The target is the carrier domain of the nonribosomal peptide synthetase astA from Aspergillus oryzae: TPVEIIIHDACVEALGVSSDKVGMLDSFPDLGGDSLAARRMVSICRTKGLELAVADILAHSSLTSLAEKCSAGG

The starting design is a 78-residue minibinder: SPDVLSSEELILVLDDAIDLAQALAKAPNANLERFVRQFASFIMDQFPESDARAIRRALERGDFRELADILERLRRRQ

Co-folded model of the target and the binder:
């Protein structure tokens, strides 16, 4: 989905890792994401039209779960 | 290695930390607490010792309402 694409691509960019290292079933912290990386991810998502909070990125068990929240809430 | 935070980035990090601290004040969450402590560490490095000490004291007490209040005051000075 468009939301999943934005989230995946923003996560790749925020972490500075190869895109094949980022699975949608991974959590942001498990991928090595920290608080500043989460802030970067929020900024990147915003440039693509997706608003989310750092707390959302850090709290969800997977990027899929995060994407579902963004889709359901919005 | 520490990244240089621009004034605009510092403002955003402060807003993020305020949001997390407010959430923790309402309900305990060990994962979020770990991350707010990371944010607080970055923020403390950006401010004089007097401000950093206030943040550290709130963290030592686990008083996330106080932490949010301190961070809001710093935010208003930006």
């Amino acid at each position: 989905t468009p939301v999943e694409i934005i989230i995946h691509d923003a996560c790749v960019e925020a972490l500075g890792v190869s895109s094949d290292k980022v699975g949608m079933l991974d959590s942001f912290p498990d991928l090595g994401g920290d608080s500043l990386a989460a802030r970067r991810m929020v900024s990147i998502c915003r440039t693509k039209g997706l608003e989310l909070a750092v707390a959302d990125i850090l709290a969800h068990s997977s990027l899929t779960s995060l994407a579902e929240k963004c889709s359901a809430g919005g | 290695s520490p990244d240089v935070l621009s004034s605009e980035e510092l403002i955003l990090v402060l807003d993020d930390a305020i949001d997390l601290a407010q959430a923790l004040a309402k309900a305990p969450n060990a994962n979020l607490e770990r991350f707010v402590r990371q944010f607080a560490s970055f923020i403390m490095d950006q401010f004089p010792e007097s401000d950093a000490r206030a943040i550290r004291r709130a963290l030592e007490r686990g008083d996330f309402r106080e932490l949010a209040d301190i961070l809001e005051r710093l935010r208003r000075r930006q």

The target's site is mostly helical. It offers nonpolar surface at F28, P29, L36, A38, V54, A55, L58 and A59, a hydroxyl at S35 and a positive charge at R39, while loops contribute G33, D34 and A53. The binder faces it with helices 1 and 2.

Every gain, loss or tie described here, like every structure, is computed rather than measured. Each trial is compared with the parent, meaning the best design so far.

Problem: Trial 1 makes the replacement D3V in a loop near the binder's N-terminus. What happens to predicted affinity?

Solution: It stays about level. D3 only grazes target R40, whereas V3 rests against target L36. Valine suits a leucine neighbour, but this contact brings no clear benefit, and the starting design remains the parent.

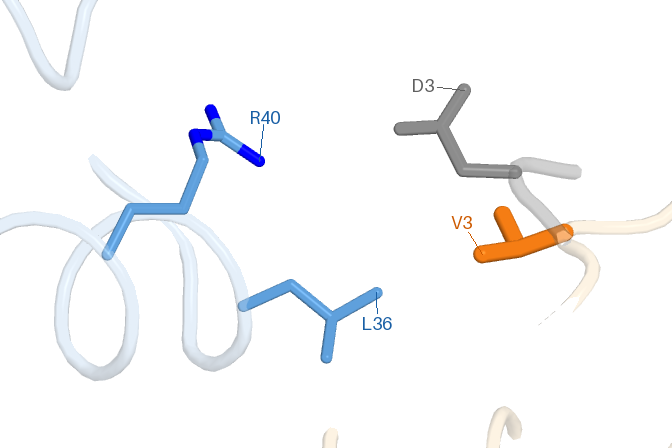
D3V near target L36 and R40, with the old side chain gray, the new one orange and target residues blue. Only one of the repeated predictions is pictured each time, with dashes for its possible hydrogen bonds; the text goes by what most predictions agree on, which may be fewer bonds.

Problem: Trial 2 puts an amide on each of helices 1 and 2 with L12Q+F39N. How does it compare?

Solution: The two designs roughly tie, so the parent stays. Q12 lies against target R39 as leucine does, but N39 gives up the ring's contacts with target S35 and V54 and finds no steady partner.

The binder also shifts. Its V13, L20 and N29 gain contacts with target L36, L58 and A59, respectively, while D16 leaves target V54, and F35 and Q38 each lose a hydrogen bond to target S35. The new contacts may offset the losses.

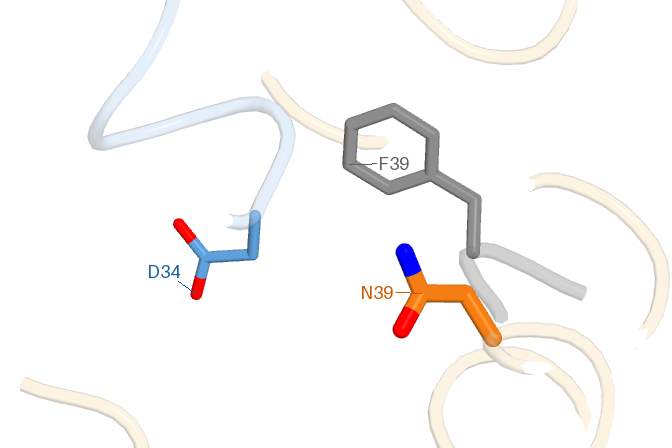
F39N near target D34, with the old binder laid onto the new pose.

Problem: What does F35Q+F39W, on helix 2, do in trial 3?

Solution: The modelled interface deteriorates. In the parent, F35 touches target P29 and L58 and forms a backbone hydrogen bond to target S35, while F39 covers target S35 and V54. The variant cannot be placed reliably on the target. Glutamine's polarity or tryptophan's bulk could be responsible.

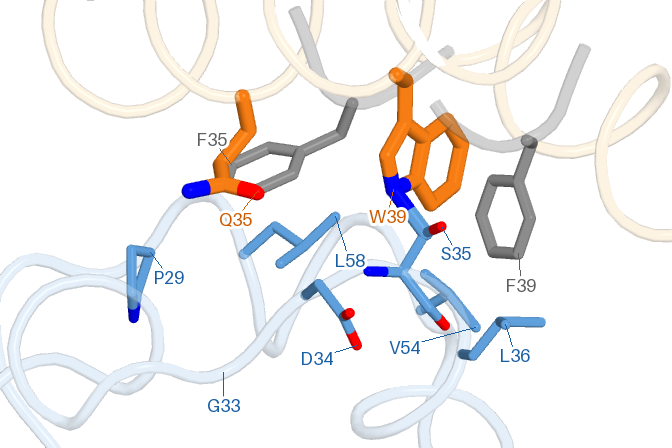
F35Q+F39W among target P29, G33, D34, S35, L36, V54 and L58.

Problem: Trial 4 changes the same positions with F35M+F39Y. What is the predicted effect?

Solution: It is negative, and no dependable bound arrangement emerges. Methionine trades the flat ring against target P29 and L58 for a flexible chain, and tyrosine adds a hydroxyl to the ring that meets target V54. Both are fairly conservative, and their effects cannot be separated here.

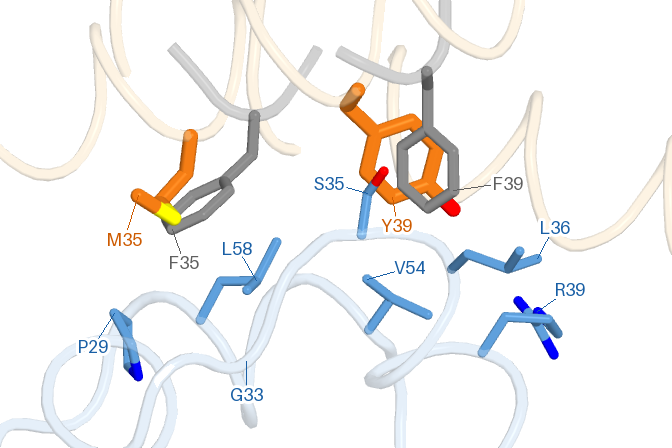
F35M+F39Y with target P29, S35, V54, L58 and their neighbours.

Problem: How does F39M fare alone in trial 5?

Solution: The variant is expected to be a weaker binder. It lacks the ring that covers target S35 and V54, and its placement is uncertain. Hydrophobicity alone seems insufficient here. Yet trial 2 tolerates asparagine alongside L12Q in a shifted pose, so the ring may matter chiefly in the parent's arrangement.

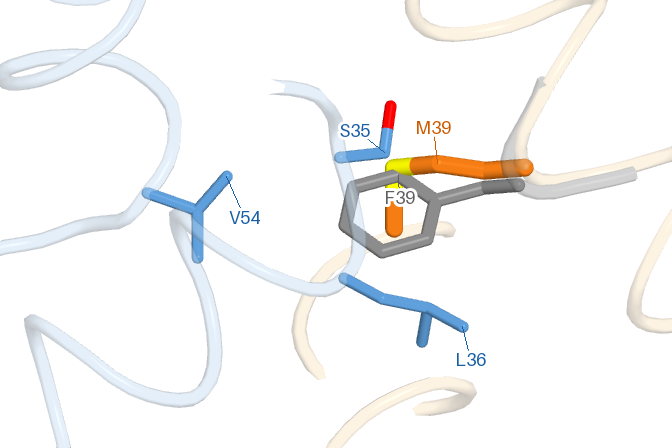
F39M laid onto the parent's pose, beside target S35, L36 and V54.

Problem: Trial 6 introduces D16G in helix 1. What follows?

Solution: Predicted affinity decreases, and the variant has no well-defined position on the target. D16 forms a salt bridge with target R39 and leans on target V54. Glycine has no side chain for either role, and its flexibility may also loosen the helix.

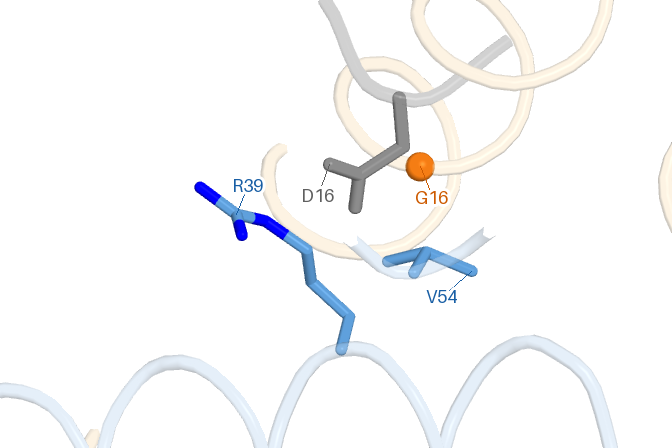
D16G beside target R39 and V54.

Problem: In trial 7, F39S+F42Y adds hydroxyl groups to helix 2. How does it rank?

Solution: It is inferior by the score. The parent's F39 meets target S35 and V54, and its F42 meets target L36. Serine removes much nonpolar surface and tyrosine adds polarity, but with paired replacements and no trustworthy pose, neither can be singled out.

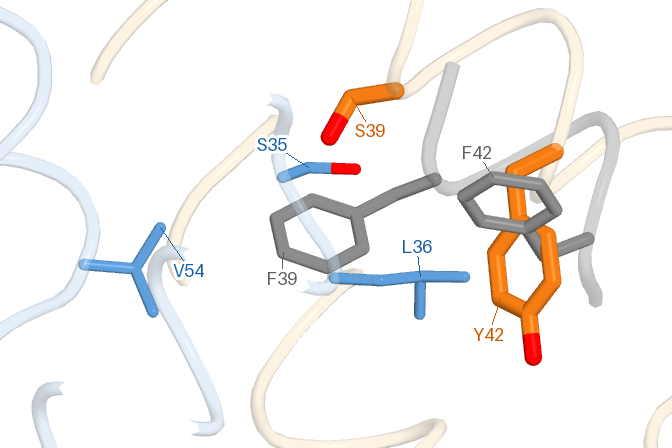
F39S+F42Y near target S35, L36 and V54.

Problem: Trial 8, D16E+F35L, exchanges one acid for another and one hydrophobic residue for another. What is the result?

Solution: The predicted effect is negative, and the new contacts are uncertain. Glutamate keeps the charge that pairs with target R39 but reaches farther, while leucine presents a different shape to target P29 and L58. Geometry may therefore matter at one or both positions.

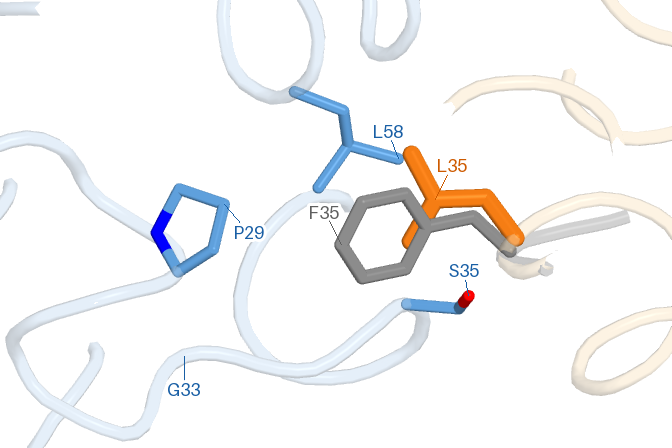
F35L laid onto the parent's pose, with target P29, G33, S35 and L58.

Problem: What does L12R, in helix 1, do in trial 9?

Solution: Weaker binding is predicted. L12 lies along target R39, so arginine here would bring two positive charges together. Repulsion is plausible and fits the tolerance of uncharged glutamine in trial 2, although there is no reliable pose to confirm it.

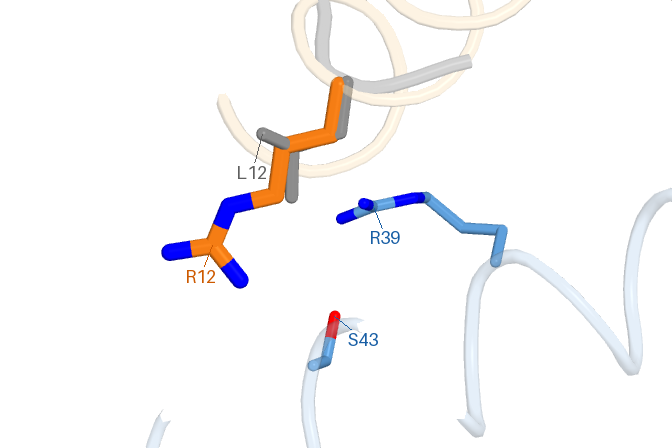
L12R laid onto the parent's pose, near target R39 and S43.

Problem: Trial 10 places an aromatic ring in helix 1 with D16Y. How does the modelled interface respond?

Solution: It deteriorates, leaving the binder's position in doubt. Tyrosine might cover target V54 but cannot reproduce the salt bridge to target R39. Since tiny glycine and large tyrosine both fall behind, the missing charge is a likely common cause.

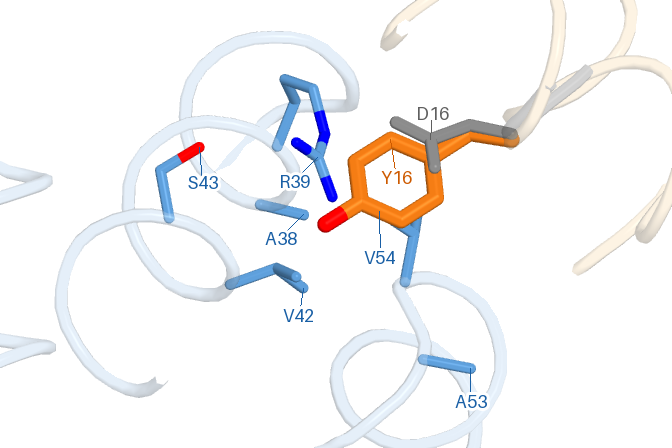
D16Y among target A38, R39, V42, S43, A53 and V54.

Problem: Trial 11 enlarges one helix 2 residue and shrinks another with L32W+F35L. What is expected?

Solution: This should be a weaker binder, according to the prediction. In the parent, L32 just brushes target L58, which F35 also contacts. The variant has no settled placement, so this trial cannot distinguish crowding by tryptophan from loss of the F35 ring.

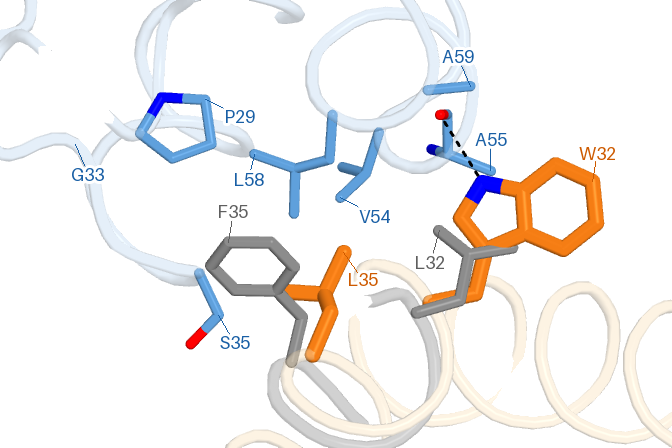
L32W+F35L with target P29, G33, S35, V54, A55, L58 and A59.

Problem: Where does L12A+F35Y, spanning both helices, rank in trial 12?

Solution: By the score it is inferior to the parent, still the starting design. Alanine shortens the side chain lying on target R39, and tyrosine adds a polar tip to the ring against target P29 and L58. Either could hurt, and the complex is too uncertain to say which.

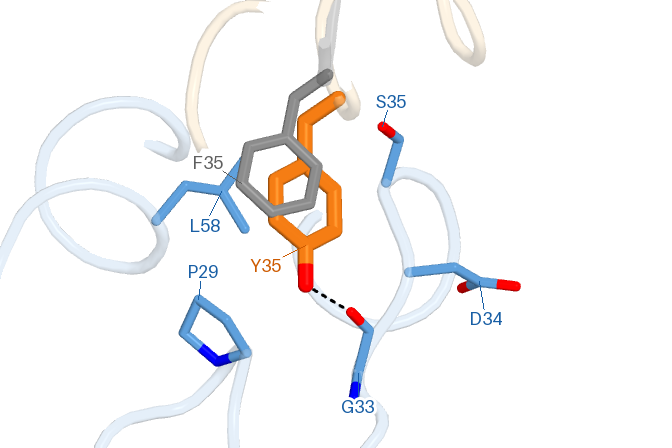
F35Y near target P29, G33, D34, S35 and L58.

Problem: Trial 13 makes the single replacement L32F in helix 2. What happens?

Solution: Predicted affinity increases greatly, and this variant becomes the parent. Where leucine scarcely reaches target L58, phenylalanine sits against both A55 and L58. Binder L20 also gains target L58, and F35 gains target F28 and A38, although F35 and Q38 each lose a hydrogen bond to target S35. The ring appears to fill out a nonpolar cluster whose benefit outweighs those bonds.

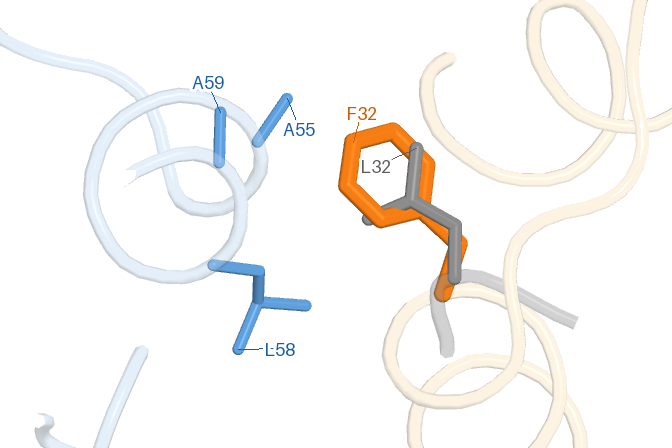
L32F beside target A55, L58 and A59.

Problem: With F32 in place, what is the predicted effect of F35L in trial 14?

Solution: It is strongly negative, so F35 stays. The ring nestles among target F28, P29, G33, D34, S35, A38 and L58, whereas leucine meets S35, V54 and L58 in a shifted pose. Binder D16 loses target V54, and L20 loses target A55 and L58.

Binder L5 now touches target L36, E9 forms a salt bridge with target R40, and Q38 regains a hydrogen bond to target S35, but these do not compensate. The F35 ring probably anchors the whole arrangement, and its loss may also contribute to trials 3, 4, 8 and 11.

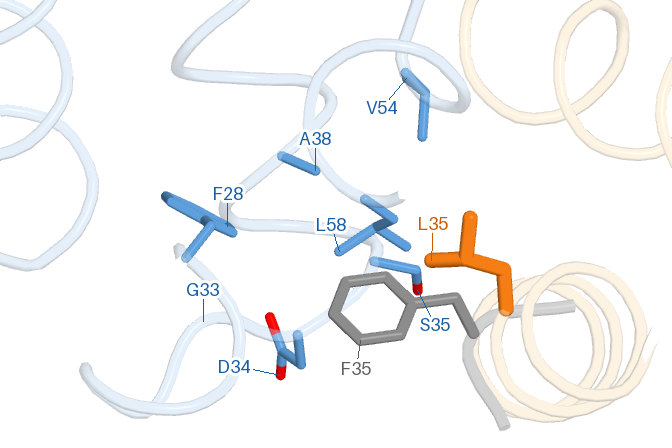
F35L among target F28, G33, D34, S35, A38, V54 and L58.

Problem: Trial 15 adds a negative charge to helix 2 with N31D. Does the ranking move?

Solution: It is essentially unchanged, and the parent is retained. Asparagine and aspartate are similar in shape and both touch target P29, which has no charge to favor or oppose the acid.

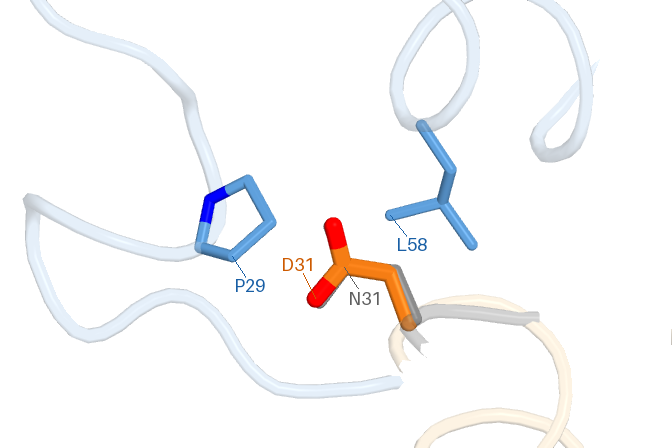
N31D near target P29 and L58.

Problem: Trial 16 brings branched nonpolar side chains into helix 2 with N31V+F42I. How does it fare?

Solution: The modelled interface improves, and both replacements are kept. Position 31 moves its contact from target P29 to L58, while I42 touches target L36 as phenylalanine does. Binder F35 and Q38 recover their hydrogen bonds to target S35, though F35 loses target A38. Valine may extend the nonpolar cluster around target L58, but neither replacement is tested alone, so the gain belongs to the pair.

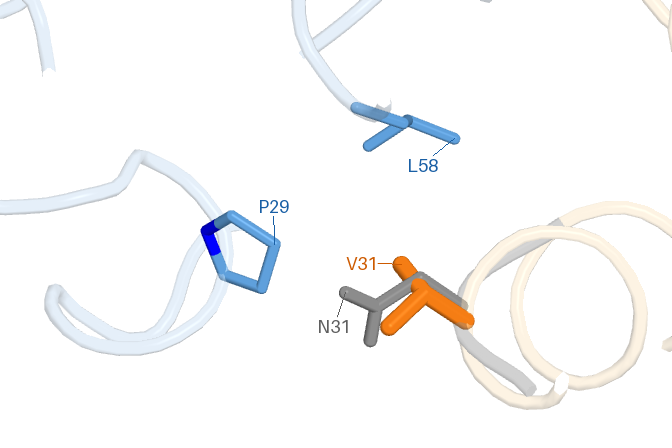
N31V near target P29 and L58.

The best design overall carries N31V+L32F+F42I, ranks far above the start and has a confidently predicted interface: SPDVLSSEELILVLDDAIDLAQALAKAPNAVFERFVRQFASIIMDQFPESDARAIRRALERGDFRELADILERLRRRQ

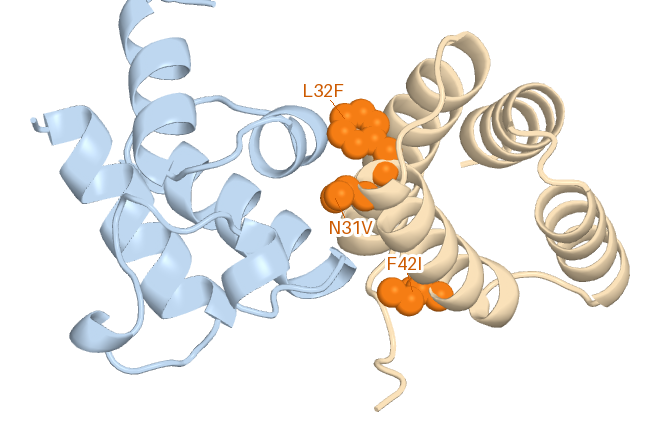
The final complex, with the target pale blue, the binder pale orange and side chains that differ from the start as orange spheres.

Against this target, the predictions favor phenylalanine at binder positions 32 and 35. F32 covers target A55, L58 and A59, while F35 fits among target F28, P29, G33 to S35, and L58. Nonpolar L20 and V31 join them around target L58. The predictions also favor aspartate at binder position 16 to pair with target R39, with an uncharged neighbour such as leucine at 12. Binder Q38 supplies hydrogen bonds to target S35, though it is never varied. F39 suits target S35, R39 and V54 in this pose, and a nonpolar residue at binder position 42 covers target L36.

On the binder, the predictions argue against arginine at 12, removing the acid at 16, leucine at 35 and methionine at 39. Other replacements at 35, and tryptophan at 32, fall behind only in pairs, so the case against each is less certain.